User: What surface does this minibinder cover on its target, a Roadblock/LC7 domain-containing protein from a Myxococcales bacterium?

Target: MIAETLQKIVESTPGSVGAVFVDGEGIIIGQHMSGLGELDIESIAMELSARFEPLRNAATSLELGGINELTIRTDEATLIVRFINEYFLVLVLKPSGLAGKGRYKLRSSASSFREVI

Starting binder: NDENNPELYELDIEIIVPPVTDEELKELQRETLEKARATGSPLELRIAKFAVVAYLLFKAPEVKVTRRRKQ

Structure prediction before any mutation:
């Protein structure tokens, strides 16, 4: 189940604030929050979806390949993103969170998400 | 290994978003394109153009793009 898989990702990744699975239109399909902070996950999903569309179009237009993963680092958070077809996973970490482990957990879980879309 | 074949490749992207002014961002865009043009590589120029798109979308002064062959 999507929420259970997101829960496992968050619980196994030190520094996790939450995780969300989002469709190509920015609609949240599933989520899990660790309780370490408050996130406006609906705004995050919408803002990321709106920015990812032109970014993916640019990769295609410039003939560079598809976008596999993306990491966004700010002074407030690290966002780990993995694309699954037109959907995407987001893992939100505190700035000190283990980004490398987060990337691994999203990569190793990707097939479970592909099977349910 | 056909490095121009997009079906064989995927992108991993890192975006670092400290506060920057609009003028700093314009200069980074210019520098990114100039450095790529100096290499003489059409592929490097396409990668730099992609990085500029990410700069604009995220207002990010640092975008690192890794292009890797699919396994």
């Amino acid at each position: 189940m999507i929420a259970e898989t997101l829960q496992k990702i968050v619980e196994s990744t030190p520094g996790s604030v939450g995780a969300v699975f989002v469709d190509g239109e920015g609609i949240i399909i599933g989520q899990h929050m660790s309780g370490l902070g408050e996130l406006d996950i609906e705004s995050i999903a919408m803002e990321l979806s709106a920015r990812f569309e032109p970014l993916r179009n640019a990769a295609t237009s410039l003939e560079l390949g598809g976008i596999n993963e993306l990491t966004i680092r700010t002074d407030e958070a690290t966002l780990i993103v993995r694309f699954i077809n037109e959907y995407f996973l987001v893992l939100v970490l505190k700035p000190s969170g283990l980004a490398g482990k987060g990337r691994y957990k999203l990569r190793s879980s990707a097939s479970s998400f592909r099977e349910v879309i | 290994n056909d490095e121009n074949n997009p079906e064989l490749y995927e992108l991993d992207i890192e975006i670092i978003v400290p506060p920057v002014t609009d003028e700093e961002l314009k200069e980074l865009q210019r520098e990114t394109l100039e450095k790529a043009r100096a290499t003489g590589s059409p592929l490097e120029l396409r990668i730099a153009k992609f990085a500029v798109v990410a700069y604009l979308l995220f207002k990010a002064p640092e975008v690192k793009v890794t292009r890797r062959r699919k396994q």

Advisor: It covers an exposed strand, a neighbouring helix and the loop joining them. The binder's first strand pairs with target E69 to R73 through backbone hydrogen bonds, while its second helix lies against a largely nonpolar patch that includes target L55, A58, L62 and L64. All structures and outcomes here come from comparing computed models, not from measurement.

User: What happens with L to R at position 43 and L to E at position 57 of the binder?

Advisor: Predicted binding is weaker, so the starting design remains the parent sequence, the one each new variant is built on and compared with. Binder L43 only grazes target L64, whereas L57 rests on target P54 and L55 and hydrogen-bonds through its backbone to R51. The variant cannot be placed reliably. A charge beside that nonpolar patch may be costly, but neither substitution is tested alone.

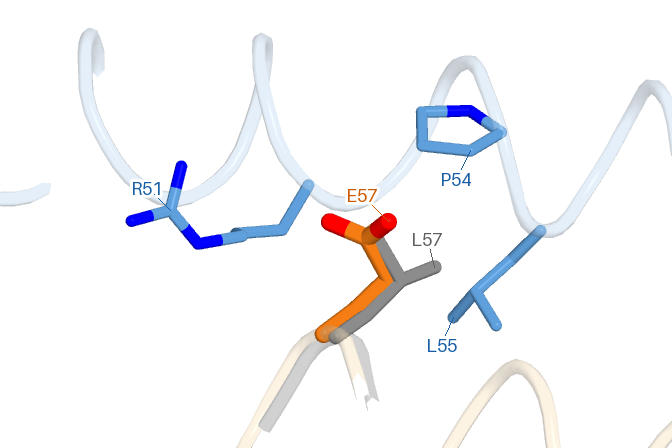
L to E at position 57 near target R51, P54 and L55, with the old side chain gray, the new one orange and target residues blue. These views use one predicted model apiece and draw its polar contacts as dashes; the discussion ignores those that don't recur across predictions.

User: And L to V at position 57 alone?

Advisor: Predicted binding is about the same, and the parent sequence stays. Valine touches target R51 and P54 but gives up the L55 contact and the hydrogen bond, which suggests that a smaller nonpolar side chain is enough here.

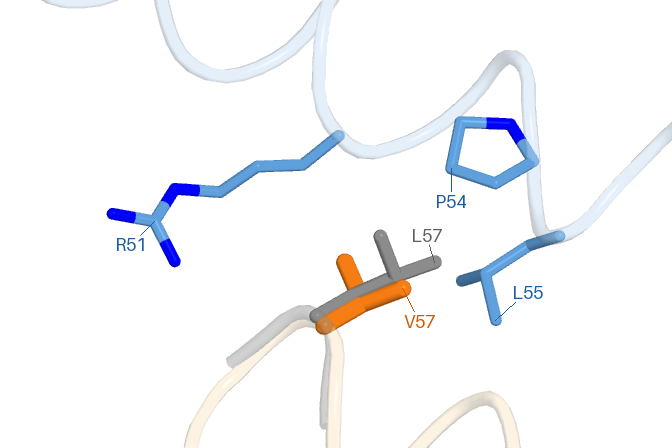
L to V at position 57, beside target R51, P54 and L55.

User: What about K to T at position 64?

Advisor: This gives stronger predicted binding and is carried forward. The position lies in the binder's second strand, where neither residue makes lasting contact with the target, so contacts don't explain the gain. Threonine generally suits strands and may steady the binder's fold.

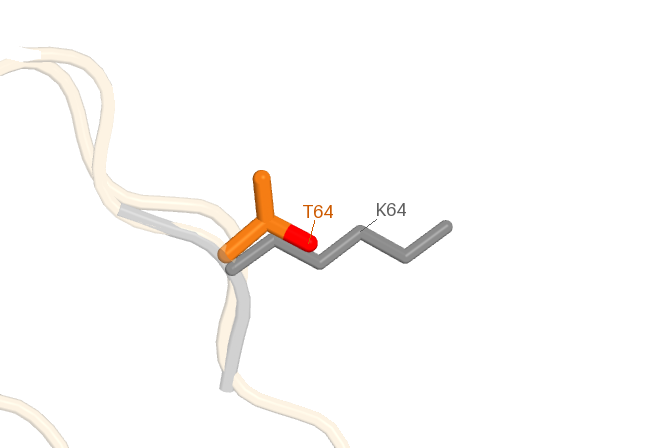
K to T at position 64, with no target residue near enough to draw.

User: How does I to L at position 13 fare with F to K at position 50?

Advisor: Predicted binding is much weaker, and both are dropped. In the parent sequence, I13 sits against target I67 and L70, while binder F50 reaches from the second helix across target L55, A58, A59, L64 and I67. No dependable arrangement emerges for the variant. Burying lysine in place of that ring is a plausible cause, though leucine's different branching could contribute.

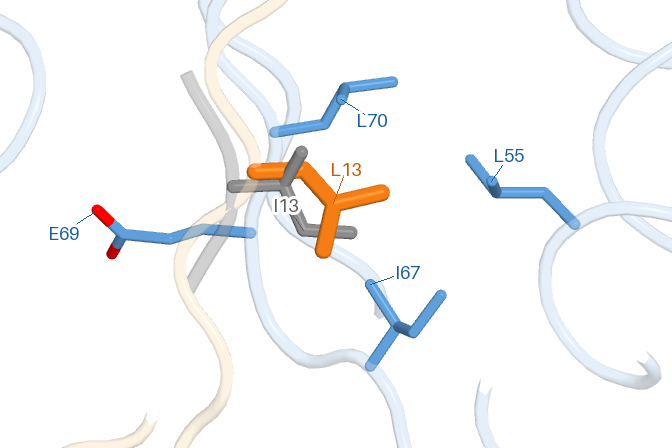
I to L at position 13, with target L55, I67, E69 and L70.

User: What comes of I to L at position 15 with K to G at position 59?

Advisor: The pair makes predicted binding stronger and joins the parent sequence. Like isoleucine, binder L15 touches target L70 and I72 and keeps the backbone bonds to T71 and R73. Binder position 59, in a loop, has no persistent target contact either way, but its neighbour F58 now reaches target L55. Leucine's shape or glycine's flexibility might let the nonpolar surfaces settle together better.

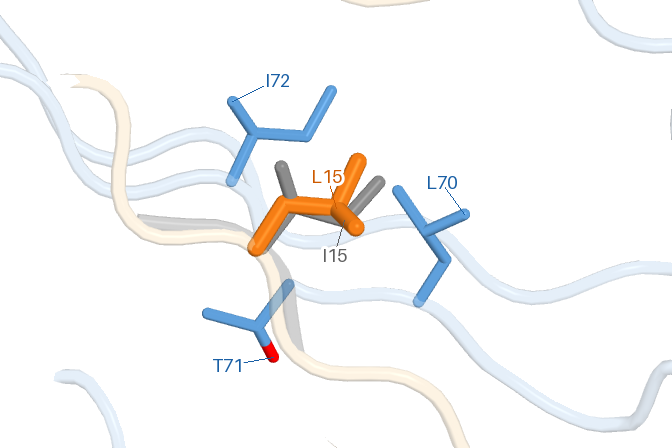
I to L at position 15, beside target L70, T71 and I72.

User: And L to V at position 15 with E to A at position 23?

Advisor: Binding is predicted to be weaker, so neither is kept. Binder V15 preserves the backbone bonds and the contact with target I72 but no longer reaches L70, and binder F50 loses target I67. Position 23, in the binder's first helix, has no stable target contact before or after, making the shorter valine the likelier cause.

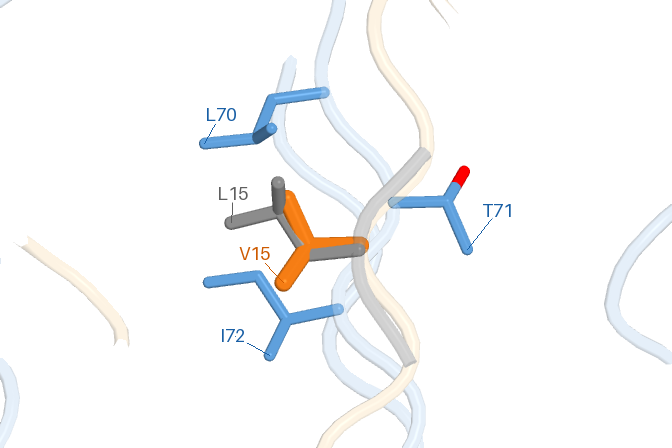
L to V at position 15, beside target L70, T71 and I72.

User: What if L to V at position 15 comes with F to L at position 50?

Advisor: Predicted binding is again weaker, leaving the parent sequence unchanged. Valine misses target L70 as before. Binder L50 picks up target L62 but loses L55 and I67, and binder R67 lets go of target L64. A new hydrogen bond from binder E10 to target N68 apparently cannot offset the thinner nonpolar packing.

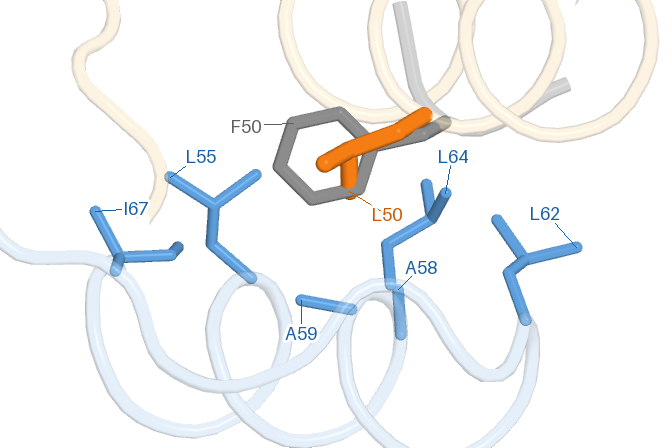
F to L at position 50, among target L55, A58, A59, L62, L64 and I67.

User: What does I to K at position 13 do?

Advisor: It makes predicted binding much weaker and is discarded. Isoleucine lies against target I67 and L70, with backbone bonds to E69 and T71, and lysine holds none of these. The binder shifts, its P6 losing target E63 and its L11 losing target G66 and I67. This nonpolar site probably cannot compensate for stripping water from a charge.

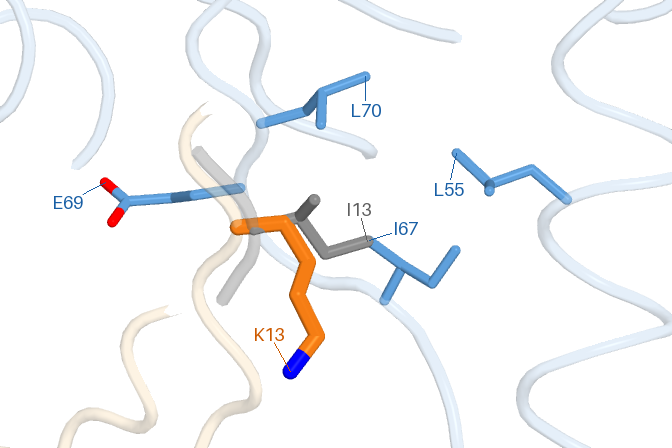
I to K at position 13, with target L55, I67, E69 and L70.

User: How about D to S at position 12 and F to H at position 58?

Advisor: Predicted binding is much weaker, so the parent sequence stands. Serine replaces a like-charge approach to target E69 with a hydrogen bond, which looks helpful. However, histidine keeps only target R51 and L55, losing the phenylalanine's contacts with F52 and I72. Elsewhere, binder E10 gains a salt bridge to target R82, while hydrogen bonds to target G66 and L64 disappear. The smaller, more polar ring may be responsible, but the effects aren't separated.

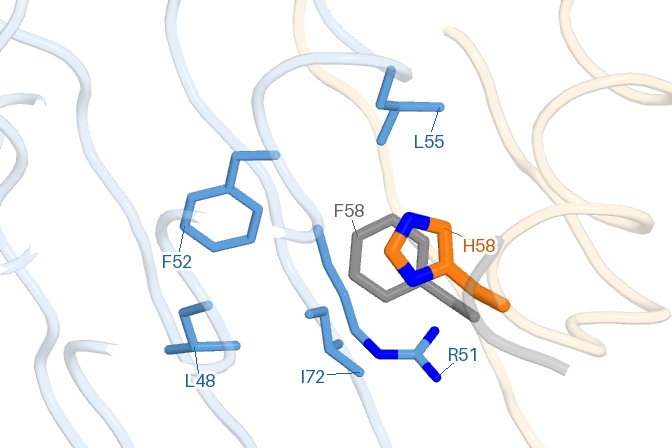
F to H at position 58, among target L48, R51, F52, L55 and I72.

User: And I to T at position 47 with A to L at position 54?

Advisor: Predicted binding is much stronger, and this variant becomes the parent sequence. Both positions are in the binder's second helix. Leucine presses against target L55, which alanine hardly reaches, while threonine retains little of isoleucine's contact with target L64. Binder Y9 gains a backbone bond to target G66, and binder F50 gains target L62, although binder I13 and F58 lose target I67 and L55, respectively. Filling space beside L55 is an attractive explanation, but neither substitution can take the credit alone.

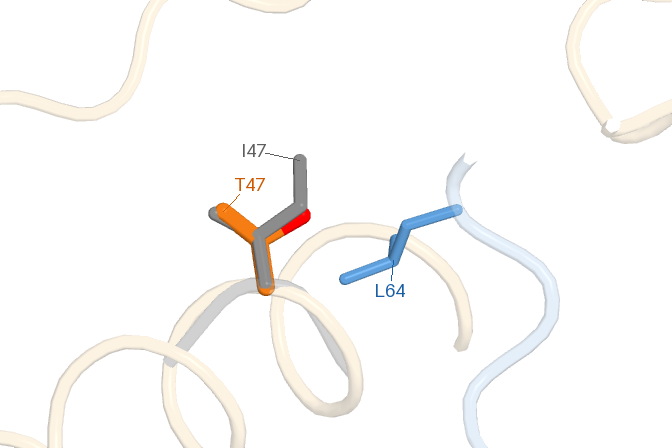
I to T at position 47, beside target L64.

User: What follows from L to V at position 15 with I to V at position 16?

Advisor: Much weaker predicted binding follows, and neither is retained. Binder V15 keeps its backbone bonds but loses both target L70 and I72, and binder F58 loses target F52. Binder V16 still touches target R73. Every variant with V15 fares worse, suggesting that this position needs a longer side chain, though valine never appears there alone.

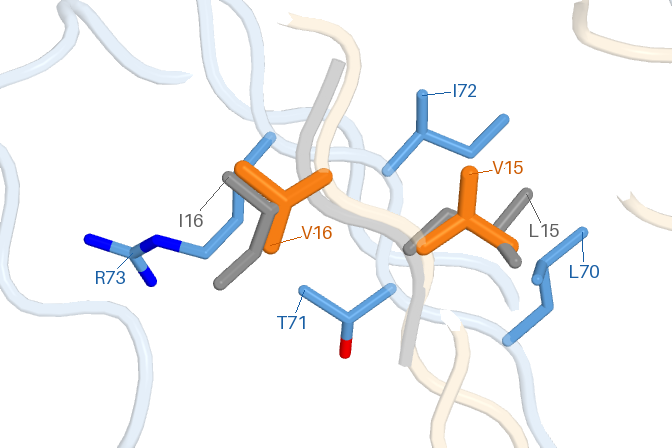
L to V at position 15 and I to V at position 16, along target L70, T71, I72 and R73.

User: What about E to Y at position 10 and R to I at position 46?

Advisor: The prediction is much weaker binding, so the parent sequence is unchanged. Binder E10 touches target N68, and binder R46 both leans on target L62 and hydrogen-bonds to its backbone. Isoleucine's side chain cannot make that bond, which may matter, but the variant's placement is too uncertain to assign blame.

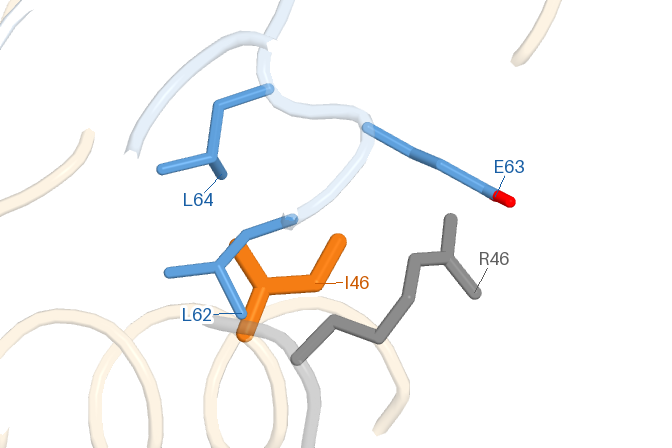
R to I at position 46, near target L62, E63 and L64.

User: And Y to R at position 9 with L to A at position 11?

Advisor: Predicted binding is much weaker, and the pair is set aside. Binder Y9 bonds to target G66 through its backbone, as arginine could in principle. Binder L11 pairs with the target backbone too, but also covers target L64 and I67. The variant has no trustworthy bound model, perhaps because alanine leaves those side chains uncovered.

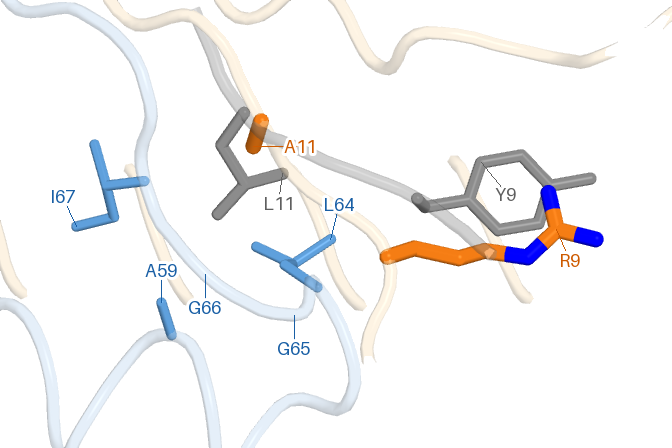
L to A at position 11 and Y to R at position 9, near target L64, G65, G66 and I67.

User: What does I to T at position 16 do alone?

Advisor: It leaves predicted binding much weaker, so isoleucine stays. Binder I16 lies along target R73, which threonine only brushes. Arginine's hydrocarbon stem may favor a larger nonpolar neighbour, though this modest contact change hardly explains so large a loss.

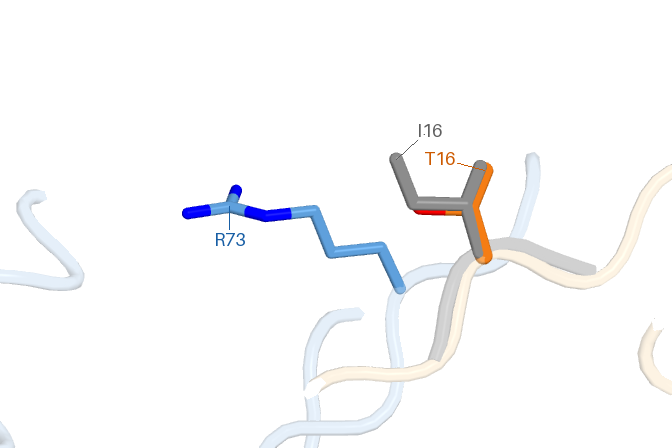
I to T at position 16, beside target R73.

User: How do L to W at position 11 and I to F at position 13 fare?

Advisor: Together they give much weaker predicted binding and are not adopted. In the parent sequence, L11 meets target L64 and I67, and I13 meets target L70. The variant finds no convincing position on the target. Bulky rings may crowd the interface and hold the paired backbones apart.

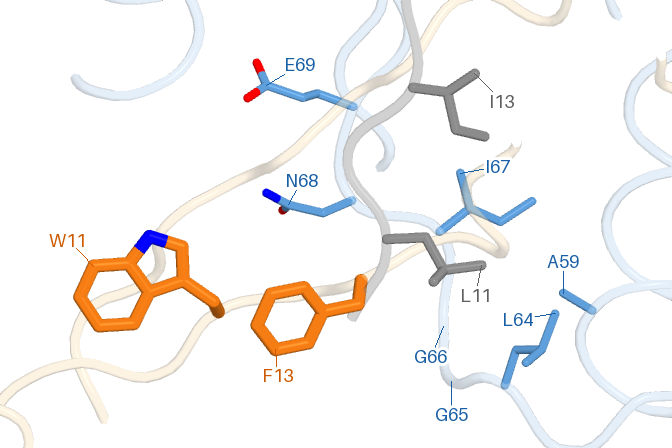
L to W at position 11 and I to F at position 13, laid onto the parent sequence's pose near target L64, G66, I67, N68 and E69.

User: And L to E at position 11 with I to S at position 13?

Advisor: Predicted binding is much weaker here too, and the parent sequence stays. How this variant would sit is unresolved. Glutamate and serine favor water, so they probably substitute poorly for the hydrocarbon that covers target L64, I67 and L70.

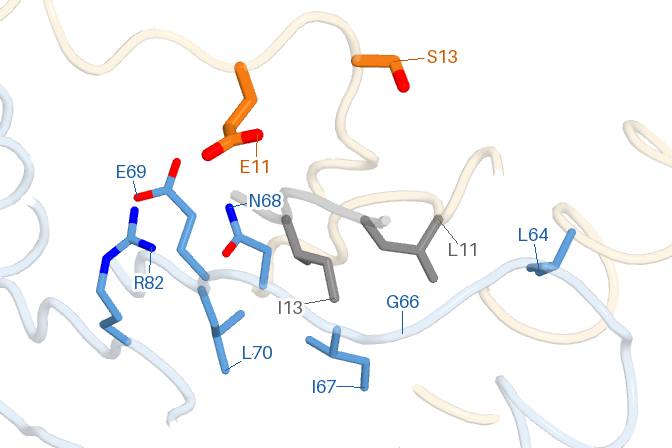
L to E at position 11 and I to S at position 13, laid onto the parent sequence's pose near target L64, I67, E69, L70 and R82.

User: Which design is best overall?

Advisor: It carries I to L at position 15, I to T at position 47, A to L at position 54, K to G at position 59 and K to T at position 64. Its predicted binding is much stronger than the starting design's, with a confidently modelled interface.

Final binder: NDENNPELYELDIELIVPPVTDEELKELQRETLEKARATGSPLELRTAKFAVVLYLLFGAPEVTVTRRRKQ

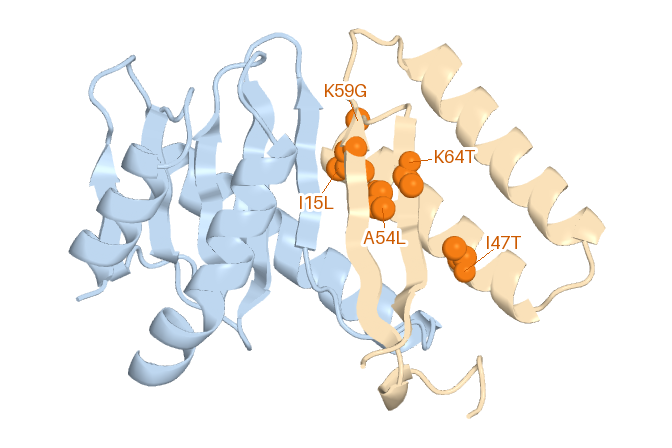
The final complex, with the target pale blue, the binder pale orange and side chains that differ from the start as orange spheres.

User: What does this target want from a binder?

Advisor: The predictions favor a strand that pairs with the target backbone from G66 to R73 and carries medium-sized aliphatic side chains: leucine at binder positions 11 and 15, and isoleucine at 13 and 16. On the binder's second helix, they favor phenylalanine at 50 and 58, leucine at 54 together with threonine at 47, and either leucine or valine at 57. Binder R46 and R67 add hydrogen bonds to the target backbone at L62 and L64.

The clearest things to avoid are lysine at binder position 13 and threonine at 16. Paired substitutions also argue, less directly, against shortening 11 or 15, putting aromatic or polar residues at 11 and 13, replacing either phenylalanine or R46, and bringing charge onto the target's nonpolar helix face.